# Fitting a minibinder to a DjlA-type domain

A phenylalanine stands among charged and polar neighbours on one helix of the target, a bacterial co-chaperone DjlA N-terminal domain-containing protein. The site also takes in other helices and a short glycine-histidine-leucine-threonine loop. The structures and changes in binding described here were predicted, and none was measured.

Target sequence: MDIGLNGFSAAQQRALLELLVLAMYADGHLTTIEDEQLQKLLTAFGHTEEFDRQREFDAAVTRMRPFAQSIQKAKEQALLLADAFTTRSQQKQVYGAVQQMMTSDQHVSSWESTLLSELGLKFRM

Starting sequence of the 92-residue minibinder: DEEELKEEKEEIRKEIKELIEKLEKLLEELKEVKKKGKGSKKKRKELKKEILRPKRFLDSLNWRLDAIDEDPDSFVFDFDVDGQYFRMPVSR

Here is the predicted structure of the unmutated complex.
Amino acid sequence: MDIGLNGFSAAQQRALLELLVLAMYADGHLTTIEDEQLQKLLTAFGHTEEFDRQREFDAAVTRMRPFAQSIQKAKEQALLLADAFTTRSQQKQVYGAVQQMMTSDQHVSSWESTLLSELGLKFRM
Amino acid sequence: DEEELKEEKEEIRKEIKELIEKLEKLLEELKEVKKKGKGSKKKRKELKKEILRPKRFLDSLNWRLDAIDEDPDSFVFDFDVDGQYFRMPVSR
């Protein structure tokens, strides 16, 4: 995941992390590749210590948990999070990050496919 | 389908049990490395990483199980890594 995150505000960084958590936790099987990409993202956001990254990750998981029970709630929350990204460049970076995460193990669930499709429509991809 | 969902729950519970067993082994290994004292900082740092990853995997399984289980029975799995305390509700 090689995106130029220096231009993202703290709120945008949080929104991207939350989008990725929604995309990846849906079926319960976080993979090693996905975990590594999330850890790299948190490092790029400036969380260079192991426990600081864990705190940020745990907070994102907690905030997204209410939306895990239905694809409709997850879709609505994902579109709300997407509103934080207002430039075309930012939208391309976010879409690419979500897409790369979902396709990293060559297996895309119906849930992941739905979220990626909705995000693509939102960003006109 | 109710039968497919039941099978998914059972598989997730099996995976959770295996991850808890793995975490318990890693935590015991960390305890032994800490007994050796000096010269173990690199190994302890590596073990911390090796513990936190399966902890995150366990979190994702608990998330899914709680989302699909209407009548959860759970316990709390607690552990410490280098002074950082973790508390994980786990469905059974």
């Amino acid at each position: 995941m090689d995106i130029g995150l220096n231009g993202f505000s703290a709120a945008q960084q949080r929104a991207l992390l939350e989008l990725l958590v929604l995309a990846m936790y849906a079926d319960g099987h976080l993979t090693t590749i996905e975990d590594e990409q999330l850890q790299k993202l948190l490092t790029a956001f400036g969380h260079t210590e192991e426990f600081d990254r864990q705190r940020e990750f745990d907070a994102a998981v907690t905030r997204m948990r209410p939306f895990a029970q239905s694809i409709q709630k997850a879709k609505e929350q994902a579109l709300l999070l997407a509103d934080a990204f207002t430039t075309r460049s930012q939208q391309k970076q976010v879409y690419g990050a979500v897409q790369q995460m979902m396709t990293s193990d060559q297996h895309v669930s119906s849930w992941e496919s739905t979220l990626l499709s909705e995000l693509g429509l939102k960003f006109r991809m | 389908d109710e039968e497919e969902l039941k099978e998914e729950k059972e598989e997730i519970r099996k995976e959770i049990k295996e991850l808890i067993e793995k975490l318990e082994k890693l935590l015991e290994e960390l305890k032994e490395v800490k007994k050796k004292g000096k010269g173990s900082k690199k190994k302890r740092k590596e073990l911390k990483k090796e513990i936190l990853r399966p902890k995150r995997f366990l979190d994702s399984l608990n998330w899914r199980l709680d989302a699909i289980d209407e009548d959860p029975d759970s316990f709390v799995f607690d552990f410490d890594v280098d002074g950082q305390y973790f508390r994980m509700p786990v469905s059974r």

The binder laid its second helix across the site, while its strands met that phenylalanine, the target's F51. Each step applied binder mutations to the best design so far, called the reference.

## Step 1: R53K, R64K, F86N

The binder's R53 formed salt bridges with target D35 and E36, its R64 lay against D27 and G28, and its F86 against F51 and Q54. The mutations were evaluated together, and the prediction for binding was unfavorable. K64 gained a hydrogen bond to the target's D27 backbone, but K53 lost the salt bridges and N86 found no lasting partner. Those losses probably outweighed the gain, and the starting design remained the reference.

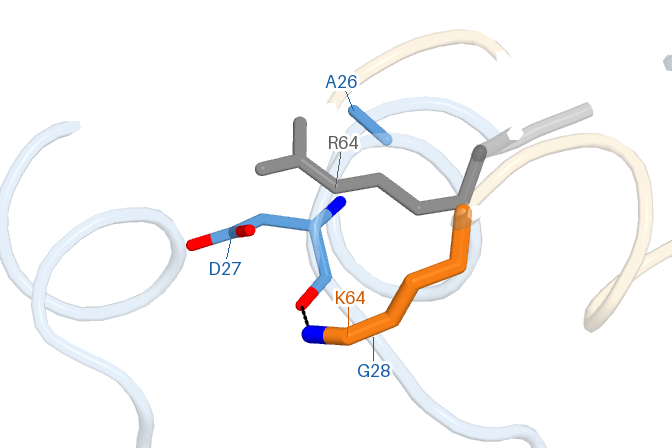
R64K beside target A26, D27 and G28, with the old side chain gray, the new one orange and target residues blue. In every panel, a dashed line is a polar contact in that particular model; the text goes by what most predictions agree on, which may be fewer bonds.

## Step 2: R56H, D59L

The binder's R56 paired with target D35, hydrogen-bonded to Q54 and rested on Q39 and F57. Its D59 sat near the like-charged target D58. What followed from the mutations was a large predicted impairment, and no reliable complex emerged. Histidine lacks arginine's reach and dependable charge, which may have cost more than relieving the repulsion could repay.

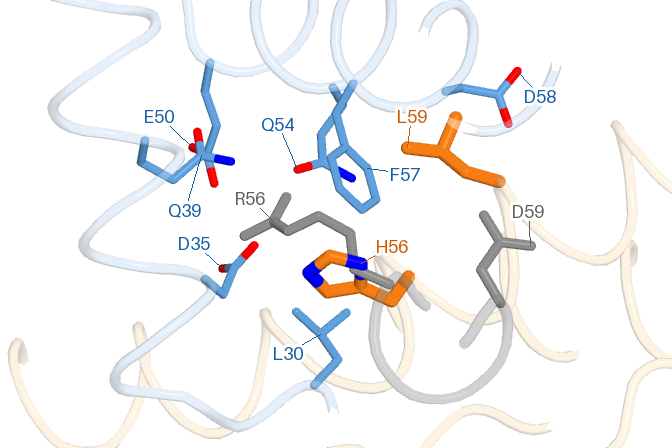
R56H and D59L near target D35, Q39, Q54, F57 and D58.

## Step 3: K48L, L52F, K55Y

The binder's K48 and L52 both touched target E50 and F51, with L52 also reaching Q54, while its K55 formed a salt bridge with D58. Judged against the reference, the mutations conferred improved predicted binding, and all were carried forward.

L48 settled on the target's F51, F52 kept the leucine's partners, and Y55 leaned on Q54. Elsewhere, binder R56 gained a salt bridge to target E50, and binder D59 one to R65. A more hydrophobic surround plausibly suited the F51 ring, though no mutation could be credited alone.

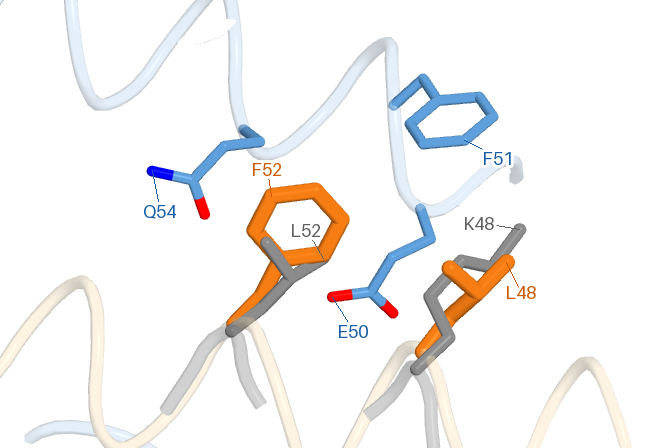
L52F and K48L beside target E50, F51 and Q54.

## Step 4: A67F, Q84Y

The binder's A67 grazed target A68, while its Q84 touched F51 and hydrogen-bonded to R55. In this variant, the modelled association was weaker than in the reference. F67 reached target Q69, and Y84 lay against F51 and R55 without the hydrogen bond. Binder L61 also lost its backbone hydrogen bond to target G28, suggesting that the added bulk shifted the helix.

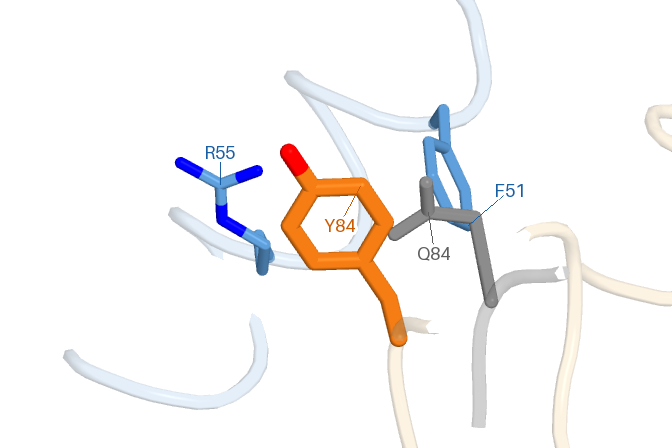
Q84Y beside target F51 and R55.

## Step 5: K49W, F57L, L61H

The binder's K49 only brushed target E50. Its F57 rested on L30 and T31, and its L61 touched H29 and bonded to G28 through the backbone. The variant's predicted affinity sank far below the reference, with no dependable placement on the target. Shrinking one hydrophobic side chain and making another polar may have loosened the hold on the loop, although the bulky tryptophan could also have interfered.

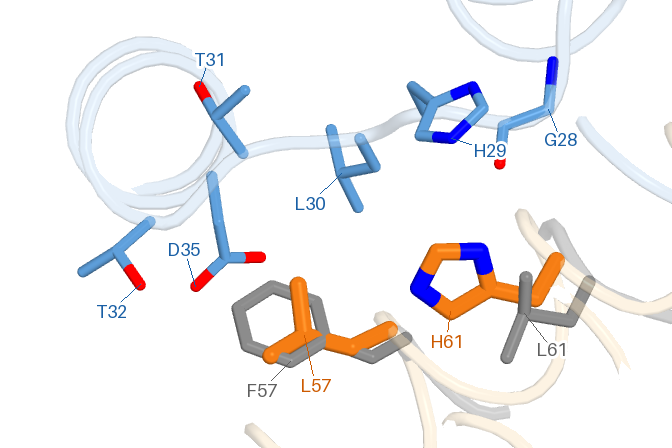
F57L and L61H along target G28, H29, L30, T31, T32 and D35.

## Step 6: W63F, F86E

The binder's W63 spread over target V21, Y25, V61, M64, R65 and A68, while its F86 covered F51 and Q54. With these mutations, the binder ended up binding worse in the prediction. F63 kept most of the tryptophan's partners, whereas E86 exchanged its packing for a salt bridge with target R55. An exposed ion pair was probably poor compensation for uncovering F51.

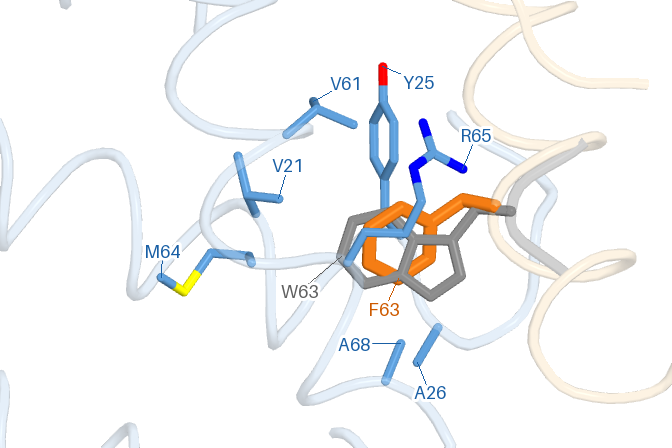
W63F among target V21, Y25, A26, V61, M64, R65 and A68.

## Step 7: R56L, D82Y

The binder's R56 now bridged target D35 and E50 and still hydrogen-bonded to Q54, while D82, in a binder loop, touched F51. The computed verdict on binding was strongly unfavorable, and the complex could not be modelled with confidence. Leucine offers neither charge nor side-chain hydrogen bonds, making it the likelier cause, though the tyrosine was not tested separately.

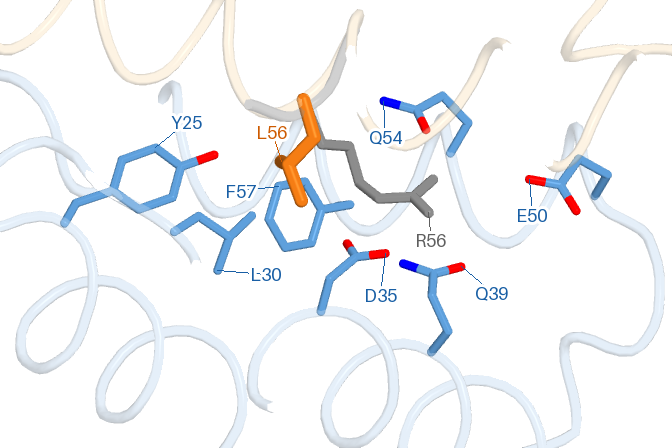
R56L, laid onto the earlier design's pose, near target D35, Q39, E50, Q54 and F57.

## Step 8: R53Q, S60V

The binder's R53 paired with target D35 and E36. Its S60 touched Y25 and G28 and hydrogen-bonded to the backbone of G28 and L30. The mutations had essentially no net effect on predicted binding, and the reference stood.

Q53 held target D35 by a hydrogen bond, V60 nestled against M24, H29 and L30, and binder D59 gained a hydrogen bond to target Y25. New packing may have balanced the lost polar bonds.

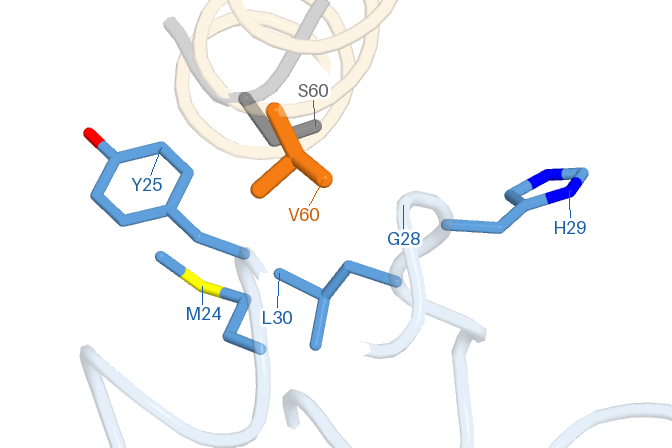
S60V beside target M24, Y25, G28, H29 and L30.

## Step 9: S60V, Q84Y

Here the binder's S60, bonded to the target's loop backbone, was replaced along with its Q84, which touched target F51 and bonded to R55. Against the reference, the pair conferred no appreciable change in expected binding and was not kept. V60 fitted against target M24, Y25 and the loop, while Y84 again packed without a hydrogen bond. The effects may have cancelled, or both may have been small.

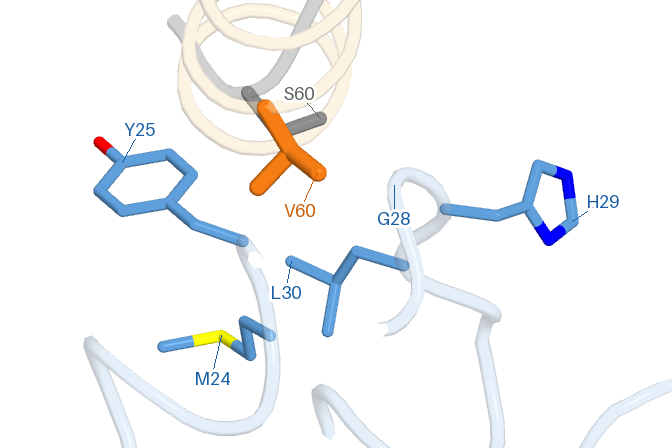
S60V against target M24, Y25 and the loop from G28 to L30.

## Step 10: E15R, L48K, V81A

The binder's E15, on its first helix, hydrogen-bonded to target H29, and its L48 and V81 both pressed on F51. The predicted association was far weaker than in the reference, and no credible binding position was found. The starting design had docked with lysine at 48, so that reversion seemed insufficient as an explanation. Trimming V81 or reversing the charge near H29 probably contributed.

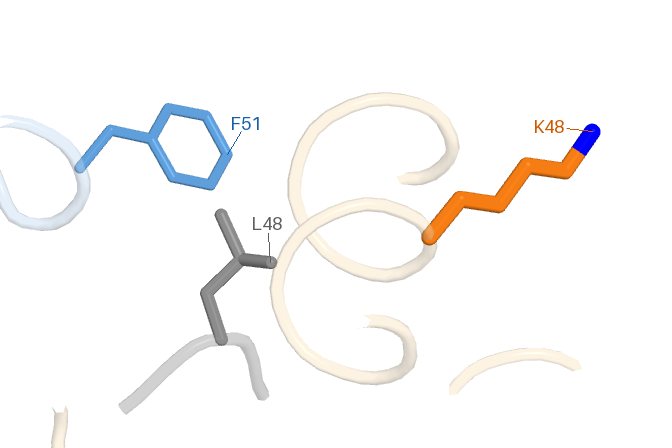
L48K, laid onto the earlier design's pose, beside target F51.

## Step 11: F52N, F86R

The binder's F52 and F86 both lay against target F51 and Q54, with F52 also touching E50. Predicted affinity fell below the reference. N52 hydrogen-bonded to target E50 and R86 formed a salt bridge with D58, but neither touched F51. As in step 6, new polar bonds apparently failed to replace aromatic packing.

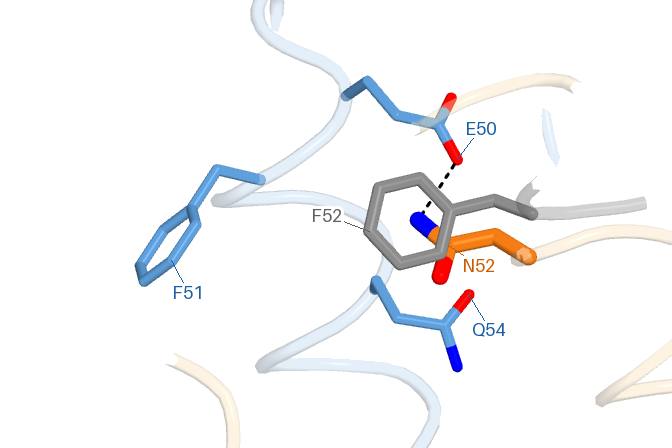
F52N beside target E50, F51 and Q54.

## Step 12: E15S, R64I

The binder's E15 bonded to target H29, and its R64 ran along D27 and G28. The mutated binder was predicted to bind much worse. S15 made no steady contact, I64 touched only G28, and binder S60 lost its hydrogen bond to the target's G28 backbone. A weakened grip on the loop was plausible, but these modest changes did not fully explain so large a drop.

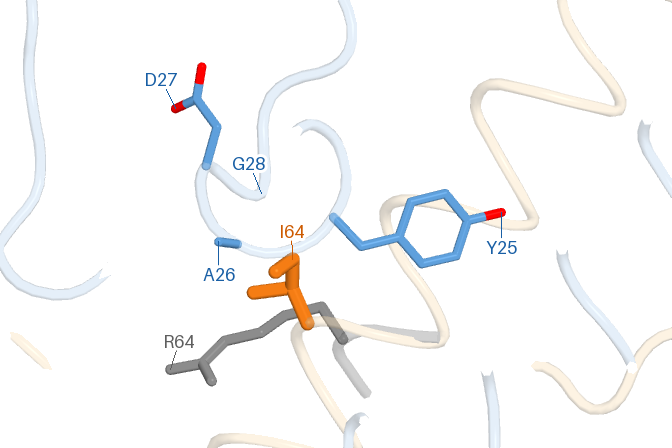
R64I beside target Y25, A26, D27 and G28.

## Step 13: S60V, A67F

The binder's S60 still bonded to the backbone of target G28 and L30, and its A67 scarcely reached A68. The predicted effect on binding was favorable, and this variant became the reference.

V60 packed against target M24 and the loop, and binder D59 bonded to Y25. F67 now reached target W111 as well as Q69, and binder W63 also met W111. Neither mutation had brought a gain with its earlier partners, so the benefit may have depended on combining them, or on leaving R53 and Q84 intact.

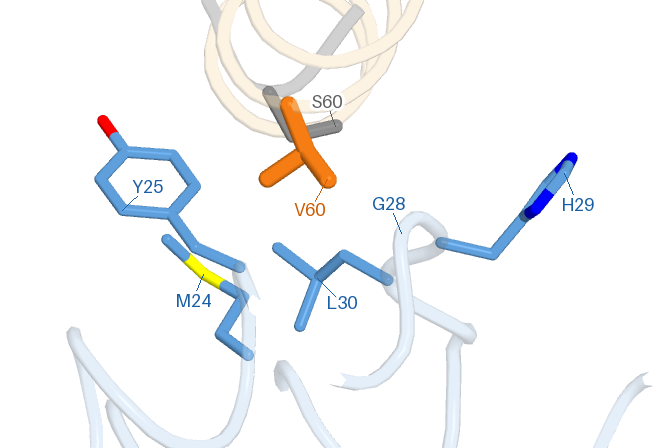
S60V with target M24, Y25, G28, H29 and L30.

## Step 14: F52V, R56Q

The binder's F52 covered target E50, F51 and Q54, and its R56 bridged D35 and E50. A severe impairment of binding was predicted, with no trustworthy docked structure. Glutamine can donate hydrogen bonds but cannot form salt bridges, and valine offers F51 less surface. Either deficit could have mattered.

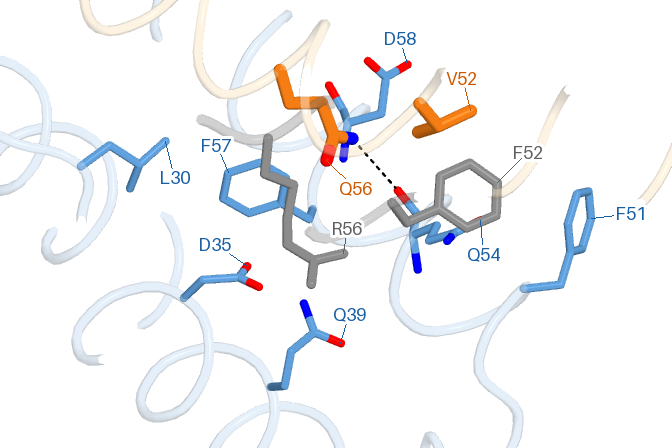
R56Q and F52V near target D35, Q39, F51, Q54 and F57.

## Step 15: R56K, F86L

The binder's R56 held target D35, E50 and Q54, while its F86 rested on F51 and Q54. These conservative mutations conferred greatly diminished predicted binding, leaving the binder's position unresolved. Lysine keeps the charge but lacks the broad guanidinium group that can engage several partners at once. The loss of the ring at 86 may have added to the damage.

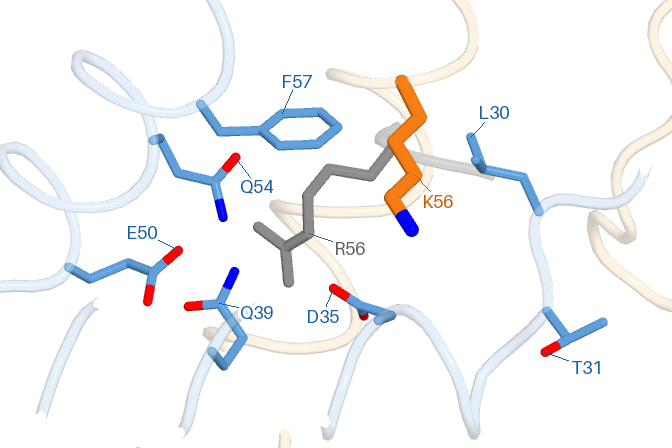
R56K among target D35, Q39, E50, Q54 and F57.

## Step 16: W63Q, P89N

The binder's W63 touched target Y25, A68 and W111 and hydrogen-bonded to the A68 backbone. Its P89, on the second strand, had no lasting target contact. The computed association was stronger than in the reference, and both mutations were carried forward.

Q63 kept the contacts with target Y25 and A68, including the hydrogen bond, while binder F67 extended to S70 and binder D59 to V61. The slimmer side chain may have let the helix settle. N89 stayed off the interface, but could have acted through the binder's fold.

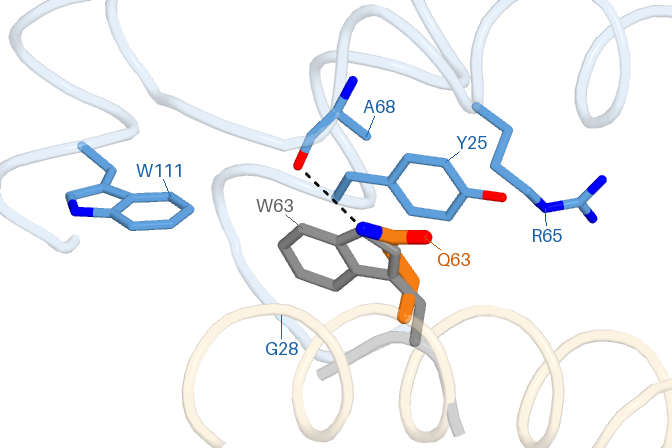
W63Q among target Y25, G28, R65, A68 and W111.

## Step 17: R56K, F86Y

The binder's R56, between target D35 and E50, again became lysine, while its F86, on F51 and Q54, became tyrosine. Expected affinity dropped far below the reference, and no convincing complex formed. Since position 86 stayed aromatic, the result pointed more firmly to a need for arginine at 56.

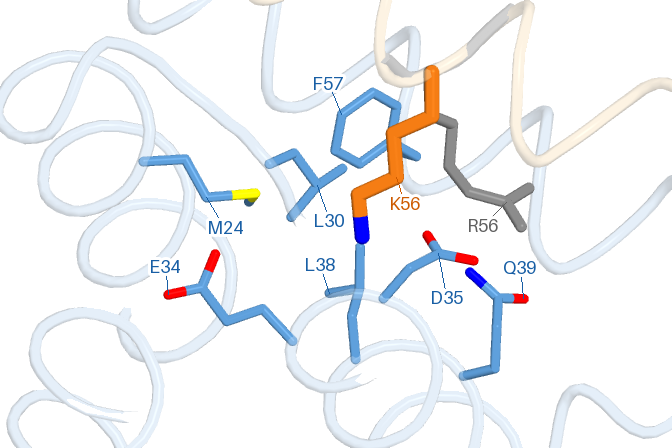
R56K, laid onto the earlier design's pose, near target L30, D35, L38, Q39 and F57.

## Step 18: F67L, D82E

The binder's F67 lay on target Q69, S70 and W111, and its D82 touched F51. The variant was predicted to bind about as well as before and was not adopted. L67 retained Q69 and W111, and E82 retained F51, suggesting that similar side chains could serve at both positions.

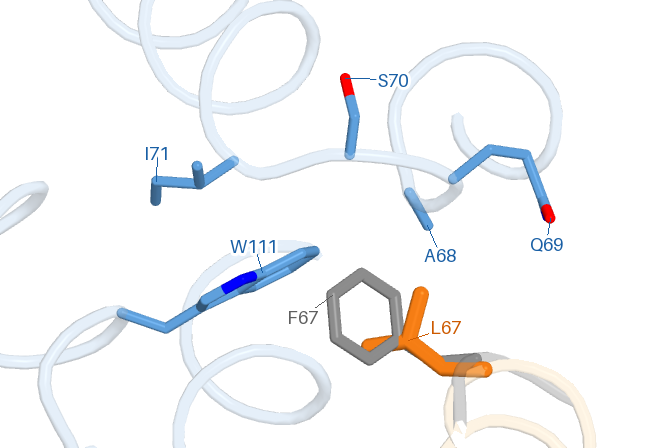
F67L beside target A68, Q69, S70, I71 and W111.

## What the target favors

The best design came from step 16 and carried K48L, L52F, K55Y, S60V, W63Q, A67F and P89N. Its interface was confidently modelled, and its predicted binding was far better than at the start.

Final sequence: DEEELKEEKEEIRKEIKELIEKLEKLLEELKEVKKKGKGSKKKRKELLKEIFRPYRFLDVLNQRLDFIDEDPDSFVFDFDVDGQYFRMNVSR

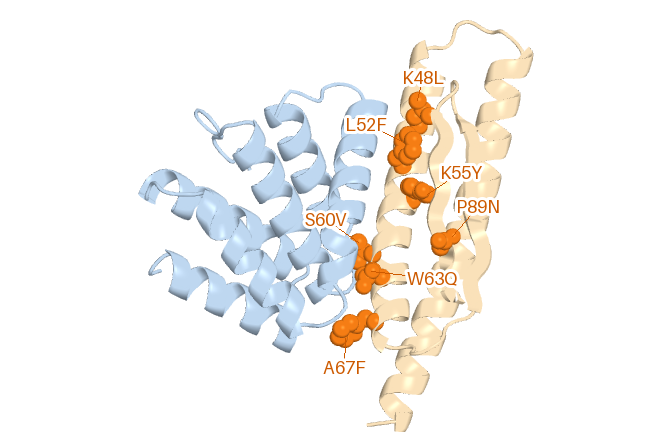
The final complex, with the target pale blue, the binder pale orange and the side chains that differ from the start as orange spheres.

Because mutations always came in groups, the preferences at single positions are inferences. The clearest was for arginine at binder position 56, paired with target D35 and E50 and hydrogen-bonded to Q54. Every variant that replaced it, even with lysine, lost a reliable predicted complex.

Around the target's F51, the predictions favored a largely hydrophobic enclosure of binder L48, F52, V81 and F86. Along the target's loop, they favored keeping binder F57, L61 and R64, with a compact valine at 60 reaching target M24. Toward the helix end, the favored combination was a hydrogen-bond donor at 63 for the target's A68 backbone and a sizeable hydrophobic residue at 67 for Q69 and W111.

The predictions argued against replacing R56, against trading the packing on F51 for surface salt bridges, and against shortening several of the side chains that hold the target's loop at once.